The starting design was a nanobody set against a largely helical patch of its target, an ATPase with chaperone activity from Burkholderiales.

Target sequence, possibly a single domain: MSDENQILIPESFLDLHRDRSRTRLRTPVAQVRERYELCEDLSQQLVAQAQHIHFDLGVSEDEVLARIEQGLAQPESGFSADEARWVTRRLAELLMWD

Starting nanobody: EVQLVESGGGLVQPGRSLTLSCAASGFIDRRSSMGWYRQAPGKQRELVAAIAYNIKDYADSVKGRFTISRDNAKNSIYLQMNSLRPEDTALYYCARLEPSSRKPYTVWGQGTQVTVSS

Modelled complex:
């Protein structure tokens, strides 16, 4: 039986905070966890936006995701480009659009 | 429970502008998806604009003319409507867009009438 722990930070998110060395985070773990929880929560909250843009405006799944990534990557959003990409990939998983 | 109250509708001539406001009575997270829908007589309600965080999307019929915005300090969203046309005449609803694993749904305001008439 898989014992995957939901409080564990996924490798895909940890990779945003690693250097080329395989073993070391460049960011304190507590801060990485804080960013992960914010990004995961945002991904889940964006499900409604993505669903309604796709169904109510007739925008393709890929274009919805591209628009969301572009919006999050804007400087005023408070998210890095790496975080914006991570959030949109996670959002695609939640929507089963991947 | 969140209640949504729209205001700012009215009768205007074609080519003029209006700003619609929507005040929420409860907490609205800046990441929550909010939108404006409209319903013209004899037509189905249609999504006009949506905003979540800083991500904005519009129906093709209003792109370049309408702008959605959010003021989190005032717990409000707005719809700036420029270059109004008679076909923009409708009852405009503020909405909170809710996710669902089965069927997405919408929490509605009561609506504000916009009439564009020459």
């Amino acid at each position: 039986m898989s014992d995957e722990n939901q409080i564990l930070i996924p490798e895909s998110f940890l990779d945003l905070h690693r250097d080329r060395s395989r073993t070391r985070l460049r960011t304190p773990v507590a801060q990485v966890r804080e960013r992960y929880e914010l990004c995961e929560d945002l991904s889940q909250q964006l499900v409604a936006q993505a669903q309604h843009i796709h169904f109510d405006l007739g925008v393709s799944e890929d274009e919805v995701l591209a628009r969301i990534e572009q919006g999050l990557a804007q400087p005023e959003s408070g998210f890095s480009a790496d975080e914006a990409r991570w959030v949109t990939r996670r959002l695609a998983e939640l929507l089963m659009w991947d | 429970e969140v209640q949504l109250v729209e205001s700012g509708g009215g009768l205007v001539q074609p080519g003029r502008s209006l700003t619609l406001s929507c005040a929420a009575s409860g907490f609205i997270d800046r990441r929550s998806s909010m939108g404006w829908y409209r319903q013209a007589p004899g037509k189905q309600r249609e999504l006009v604009a949506a905003i979540a965080y800083n991500i904005k999307d519009y129906a093709d019929s209003v792109k370049g003319r309408f702008t959605i915005s959010r003021d989190n300090a005032k717990n409000s969203i707005y719809l700036q409507m420029n270059s109004l046309r008679p076909e923009d005449t409708a009852l405009y609803y503020c909405a909170r867009l809710e996710p669902s694993s089965r069927k997405p749904y919408t929490v509605w305001g009561q609506g504000t009438q916009v009439t564009v008439s020459s």

All structures and binding outcomes here came from computation, not measurement. Residues are numbered sequentially along each chain, not by an antibody scheme.

The binder's CDR2 laid Tyr53 and Ile55 on a nonpolar surface formed by target Ile68, Gly71, Leu72 and Phe79, while its Asp57 paired with target Arg67. CDR3 lay along target Val47, Ala48, Gln51 and His52, CDR1 reached target Asp41, Gln45 and Gln49, and the framework met target His52, Asp56 and Leu57. Each trial changed the best binder so far, called the template.

## Trial 1: positions 52, 55 and 99

Taken as a whole, the variant with serine in place of Ala52, leucine in place of Ile55 and tryptophan in place of Pro99 was predicted to bind less tightly than the template. The tryptophan added a hydrogen bond to target Gln51, but the leucine traded target Ile68 for Leu46, and binder Ser33 lost its hydrogen bond to target Gln49. No single change could be blamed, and none was kept.

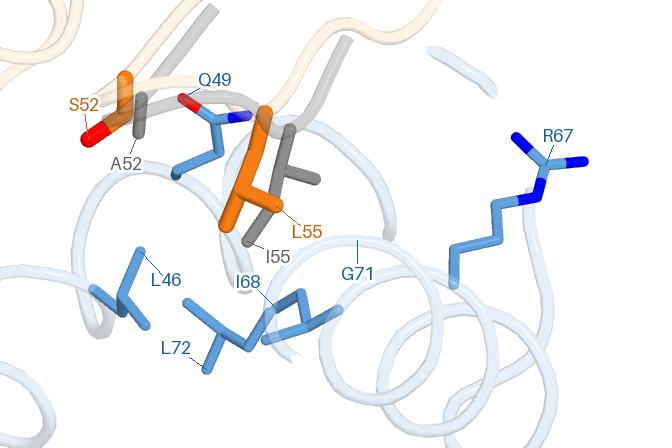
Leucine in place of Ile55 and serine in place of Ala52 near target Leu46, Gln49 and Ile68, with old side chains gray, new ones orange and target residues blue. These views use one predicted model apiece and draw its polar contacts as dashes; the discussion ignores those that don't recur across predictions.

## Trial 2: position 104

With arginine in place of Pro104, predicted affinity decreased. The CDR3 proline had rested against target Gln51 and His52, whereas arginine kept only His52. A compact, rigid ring probably suited this spot better than a long, flexible chain, and proline stayed.

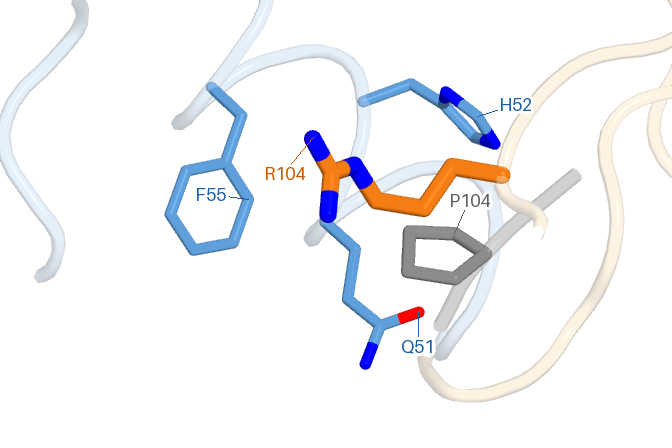
Arginine in place of Pro104, beside target Gln51, His52 and Phe55.

## Trial 3: position 52

Tyrosine in place of Ala52 left the nanobody a far weaker predicted binder. Alanine had fitted its methyl group against target Gln49, and the variant could not be placed reliably on the target. There was probably no room for an aromatic ring at this CDR2 position.

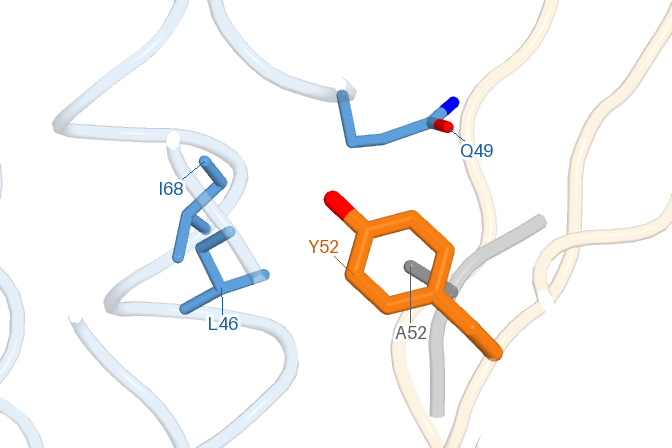
Tyrosine in place of Ala52, near target Leu46, Gln49 and Ile68.

## Trial 4: positions 31, 52 and 57

Once serine stood in place of Arg31, asparagine in place of Ala52 and phenylalanine in place of Asp57, modelled binding became far weaker. No dependable bound structure emerged. The changes removed the charges that had paired with target Asp41 and Arg67 and enlarged the side chain facing target Gln49, and any of these could have hurt.

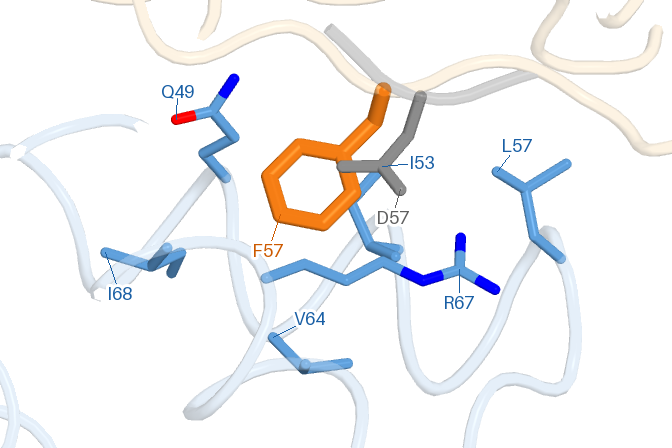
Phenylalanine in place of Asp57, near target Ile53, Leu57 and Arg67.

## Trial 5: position 100

By the model's reckoning, the variant with arginine in place of Ser100 was a stronger binder than the template. This CDR3 position kept its backbone hydrogen bond to target Gln51 and now also lay against Gln51 and neighbouring Phe55, a reach that probably explained the gain. Binder Glu98 gained a backbone hydrogen bond to target His52, although binder Pro99 and Pro104 lost packing. The variant became the template.

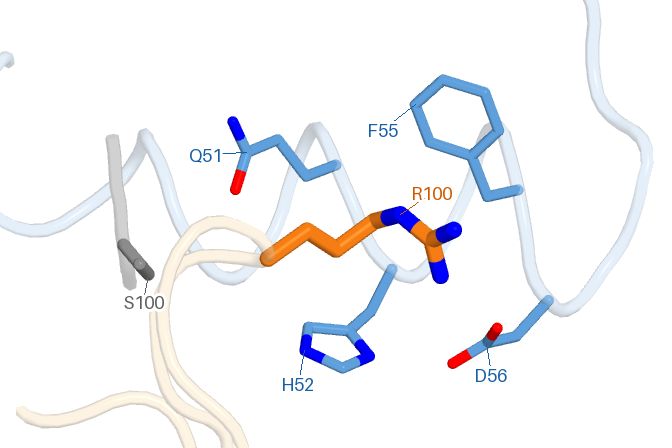
Arginine in place of Ser100 near target Gln51 and Phe55, with the old binder overlaid on the new pose.

## Trial 6: position 57

Taken alone, glycine in place of Asp57 was predicted to make binding far looser. Aspartate had leaned on target Ile53 and formed a salt bridge with target Arg67, while glycine only grazed target Ile53 and Leu57. Losing the charge pair and packing was the likely cost, perhaps along with a floppier backbone.

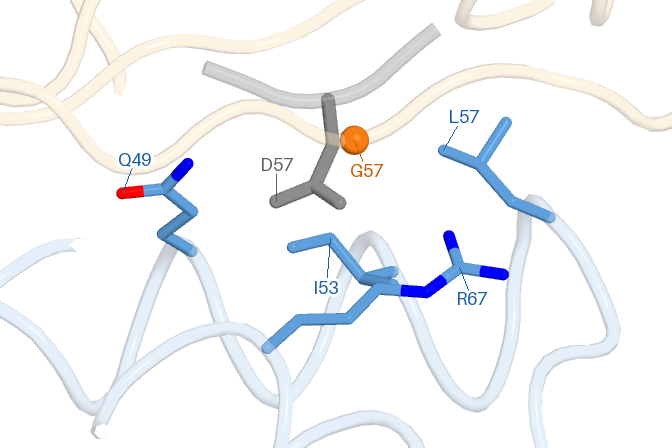
Glycine in place of Asp57, near target Ile53, Leu57 and Arg67.

## Trial 7: position 55

With methionine in place of Ile55, computed affinity fell sharply. Methionine still covered target Ile68, Gly71 and Leu72, but the backbone hydrogen bond to target Gln49 disappeared. The contacts only partly explained so large a drop; isoleucine's stiffer, branched shape may also have mattered.

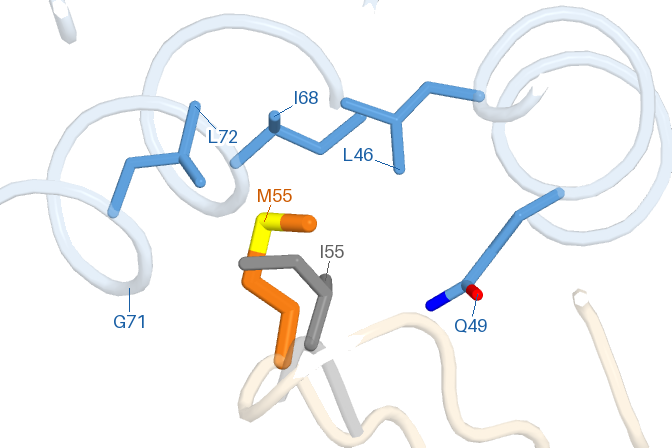
Methionine in place of Ile55, among target Gln49, Ile68, Gly71 and Leu72.

## Trial 8: position 55

Threonine in place of Ile55 left a far weaker binder in the prediction, with no trustworthy placement on the target. Threonine branches like isoleucine, but it is shorter and carries a hydroxyl, presumably a poor match for target Ile68 and Leu72. Together with methionine, it suggested that this site needed both shape and nonpolar character.

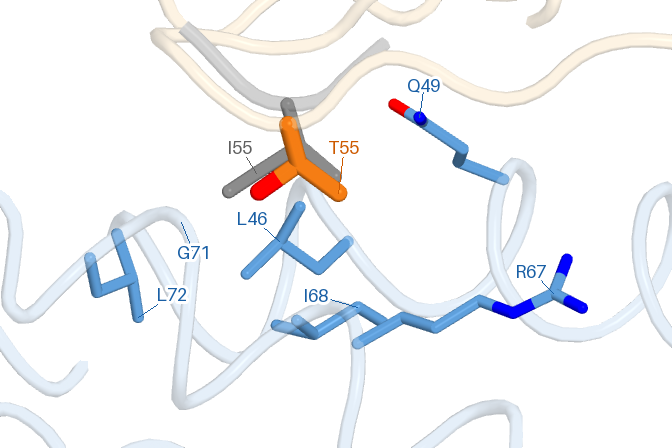
Threonine in place of Ile55, near target Ile68, Gly71 and Leu72.

## Trial 9: position 54

Once threonine was introduced in place of Asn54, the nanobody became a tighter predicted binder. This CDR2 residue gave up a hydrogen bond to the backbone of target Gly71 and settled against target Ser77. An exposed hydrogen bond competes with water, so the old one may have been worth little. Threonine was carried forward.

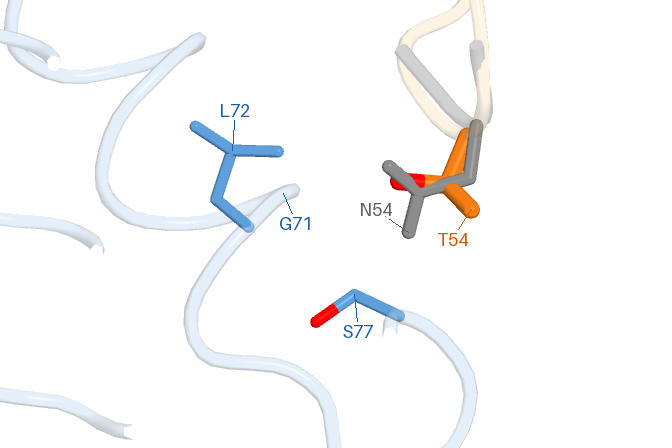
Threonine in place of Asn54, beside target Gly71, Leu72 and Ser77.

## Trial 10: positions 51, 53 and 99

By the model's reckoning, serine in place of both Ile51 and Tyr53, with phenylalanine in place of Pro99, gave a far weaker binder than the template. Its position on the target was uncertain. In the template, Tyr53 had nestled among target Leu42, Leu72, Ser77 and Phe79 and hydrogen-bonded to the Ser77 backbone. Binder Ile51 had only brushed target Gln49, and Pro99 had met target Ala48. Losing the tyrosine was a plausible cause, though not one tested separately here.

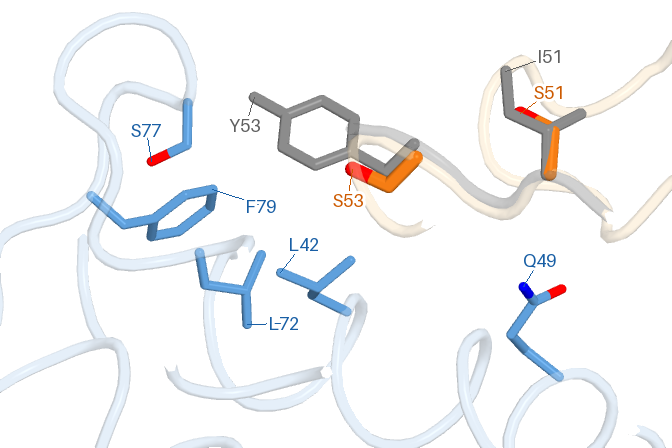
Serine in place of Tyr53 and Ile51 near target Leu42, Gln49 and Phe79, with the variant overlaid on the earlier design's pose.

## Trial 11: positions 53, 57 and 99

Taken together, valine in place of Tyr53, tryptophan in place of Asp57 and leucine in place of Pro99 were predicted to weaken binding greatly. The model found no convincing arrangement for the complex. The ring facing target Phe79, the charge facing target Arg67 and the proline on target Ala48 all went at once, so their shares could not be separated.

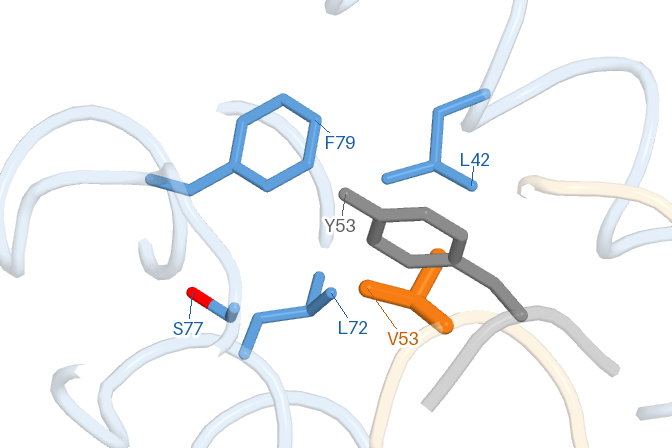
Valine in place of Tyr53, near target Leu42, Leu72, Ser77 and Phe79.

## Trial 12: position 106

With tyrosine in place of Thr106, expected affinity stayed about the same. The CDR3 threonine had made no lasting contact, and tyrosine reached target Asp56 with a hydrogen bond. Other contacts formed too, but binder Arg100 lost its packing against target Gln51 and Phe55, and binder Glu98 its bond to target His52. Gains and losses apparently cancelled, and the template stood.

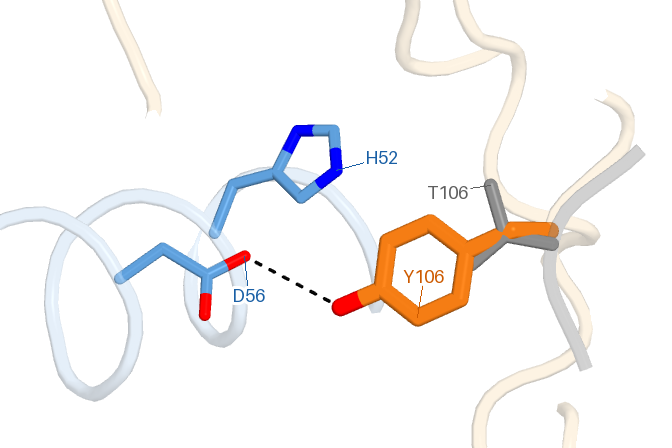
Tyrosine in place of Thr106, beside target His52 and Asp56.

## Trial 13: position 30

Serine in place of Arg30 left the nanobody about as good a predicted binder as before. Neither residue engaged the target steadily from this CDR1 position, which probably explained why size and charge mattered little. The change was not kept.

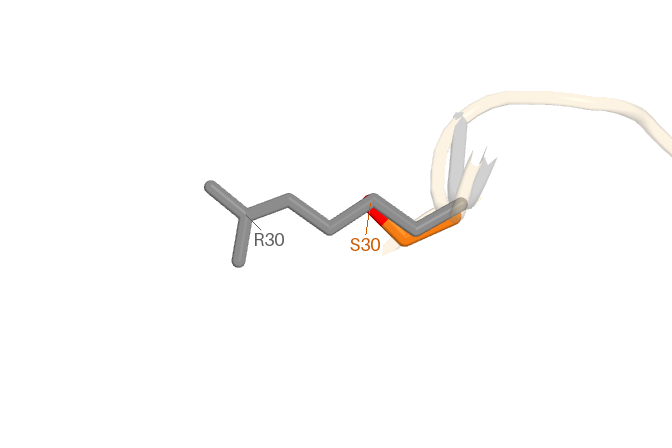
Serine in place of Arg30, with no target residue near enough to draw.

## Trial 14: positions 29, 99 and 102

Once valine stood in place of Asp29, serine in place of Pro99 and glycine in place of Arg102, modelled binding became tighter. Serine kept proline's contact with target Ala48 and added a hydrogen bond to target Gln51. Glycine bonded to the same glutamine through its backbone, where arginine had made no stable contact. Position 29 had no regular partner before or after.

Binder Pro104 came to rest on target Gln51, His52 and Phe55, while binder Arg31 and Thr54 lost packing. CDR3 may have fitted better around the glutamine, which can both donate and accept hydrogen bonds, but no change could be credited alone. All three entered the template.

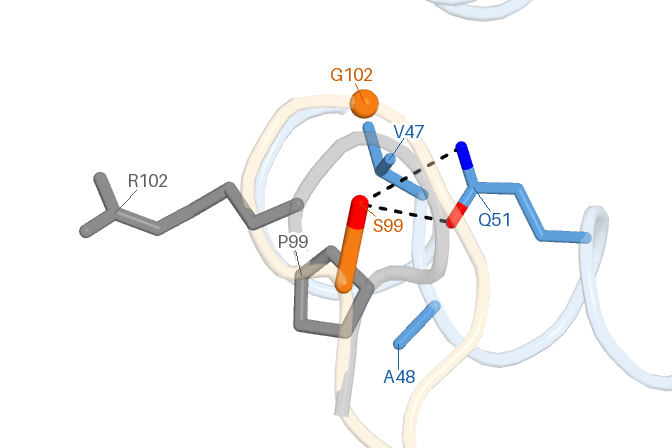
Serine in place of Pro99 and glycine in place of Arg102, near target Val47, Ala48 and Gln51.

## Trial 15: positions 31, 58 and 97

By the model's reckoning, threonine in place of Arg31, with methionine in place of both Tyr58 and Leu97, gave about as good a binder as the template. Positions 31 and 58 still only skimmed target Gln45 and Leu57, respectively, and Met97 lay on target His52 as leucine had. The similar contacts fitted the outcome, and the template was retained.

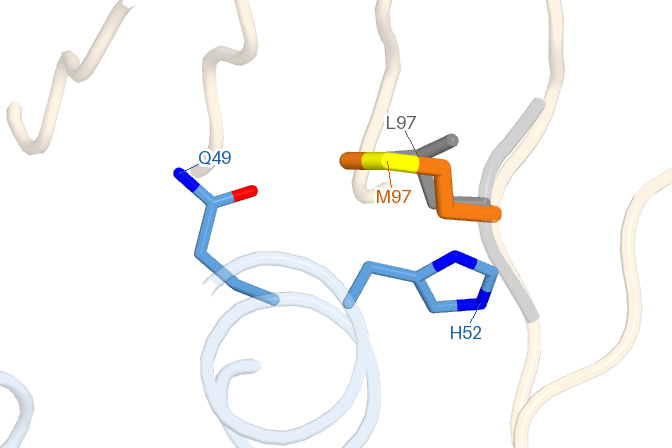
Methionine in place of Leu97, beside target Gln49 and His52.

## Trial 16: position 53

Taken alone, the variant with proline in place of Tyr53 was predicted to bind less tightly than the template. Proline made only glancing contact with target Leu42, Gln45 and Leu46, giving up tyrosine's broad packing and its hydrogen bond to the backbone of target Ser77. This suggested that the patch favored a large ring with a polar tip.

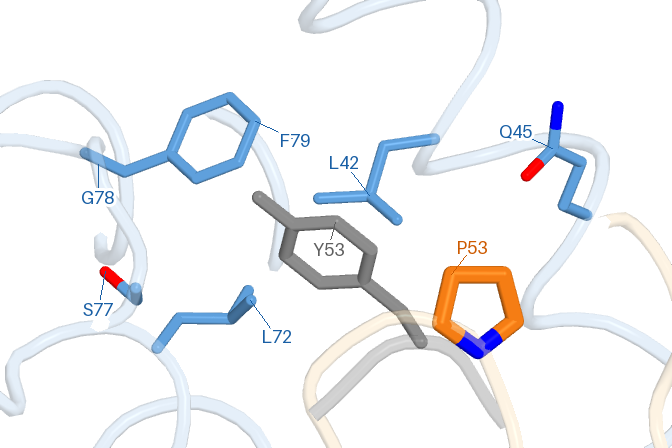
Proline in place of Tyr53, near target Leu42, Leu72, Ser77 and Phe79.

## Trial 17: position 57

With glutamate in place of Asp57, predicted affinity more or less stayed put. The longer acid preserved both the contact with target Ile53 and the salt bridge to target Arg67, against which it also packed. Set beside glycine, this suggested that an acidic side chain mattered more than its exact length. Aspartate remained.

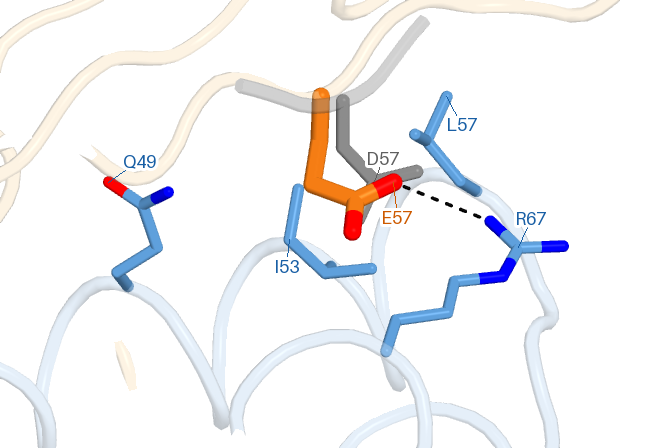
Glutamate in place of Asp57, beside target Ile53 and Arg67.

## Trial 18: position 32

Asparagine in place of Ser32 left a roughly equal binder in the computation. Both small polar residues scarcely reached target Gln45 from CDR1, so there was probably little to gain or lose. Serine stayed.

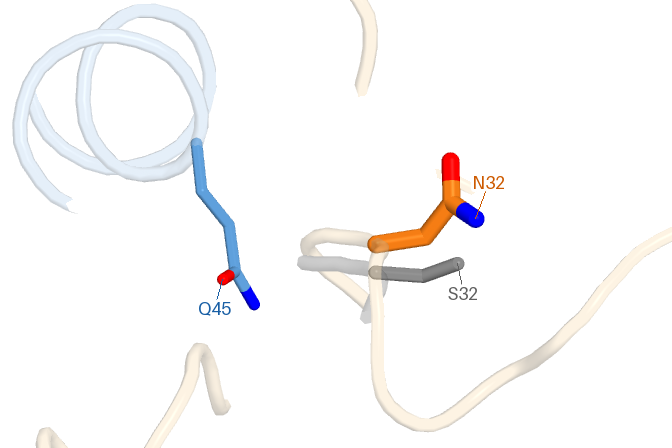
Asparagine in place of Ser32, near target Gln45.

## The resulting design

The best design came from trial 14 and was predicted to bind far better than the start, with a confidently modelled interface. It carried valine in place of Asp29, threonine in place of Asn54, serine in place of Pro99, arginine in place of Ser100 and glycine in place of Arg102.

Final nanobody: EVQLVESGGGLVQPGRSLTLSCAASGFIVRRSSMGWYRQAPGKQRELVAAIAYTIKDYADSVKGRFTISRDNAKNSIYLQMNSLRPEDTALYYCARLESRSGKPYTVWGQGTQVTVSS

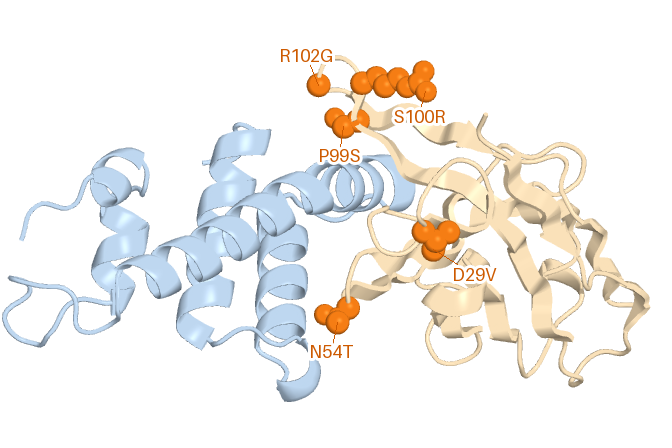
The final complex, with the target pale blue, the binder pale orange and side chains that differ from the start as orange spheres.

In the binder's CDR2, the predictions favored a small residue at 52 against target Gln49, tyrosine at 53 and isoleucine at 55 on the nonpolar surface around target Leu72, and either acid at 57 opposite target Arg67. Binder Ser33, Tyr37 and Leu47, never varied, supplied further hydrogen bonds and packing.

In CDR3, they favored a loop fitted around target Gln51, His52 and Phe55, with nonpolar packing from position 97, proline at 104, and hydrogen bonds from Ser99 and the backbone. Binder Thr54 and Arg100 each improved predicted binding when introduced, though neither remained among the main final contacts.

The predictions argued against bulk at binder position 52, losing the aromatic ring at 53, a flexible or polar substitute at 55, removing the acid at 57 and arginine at 104. Changes at the fringe, such as positions 30 and 32, made little difference.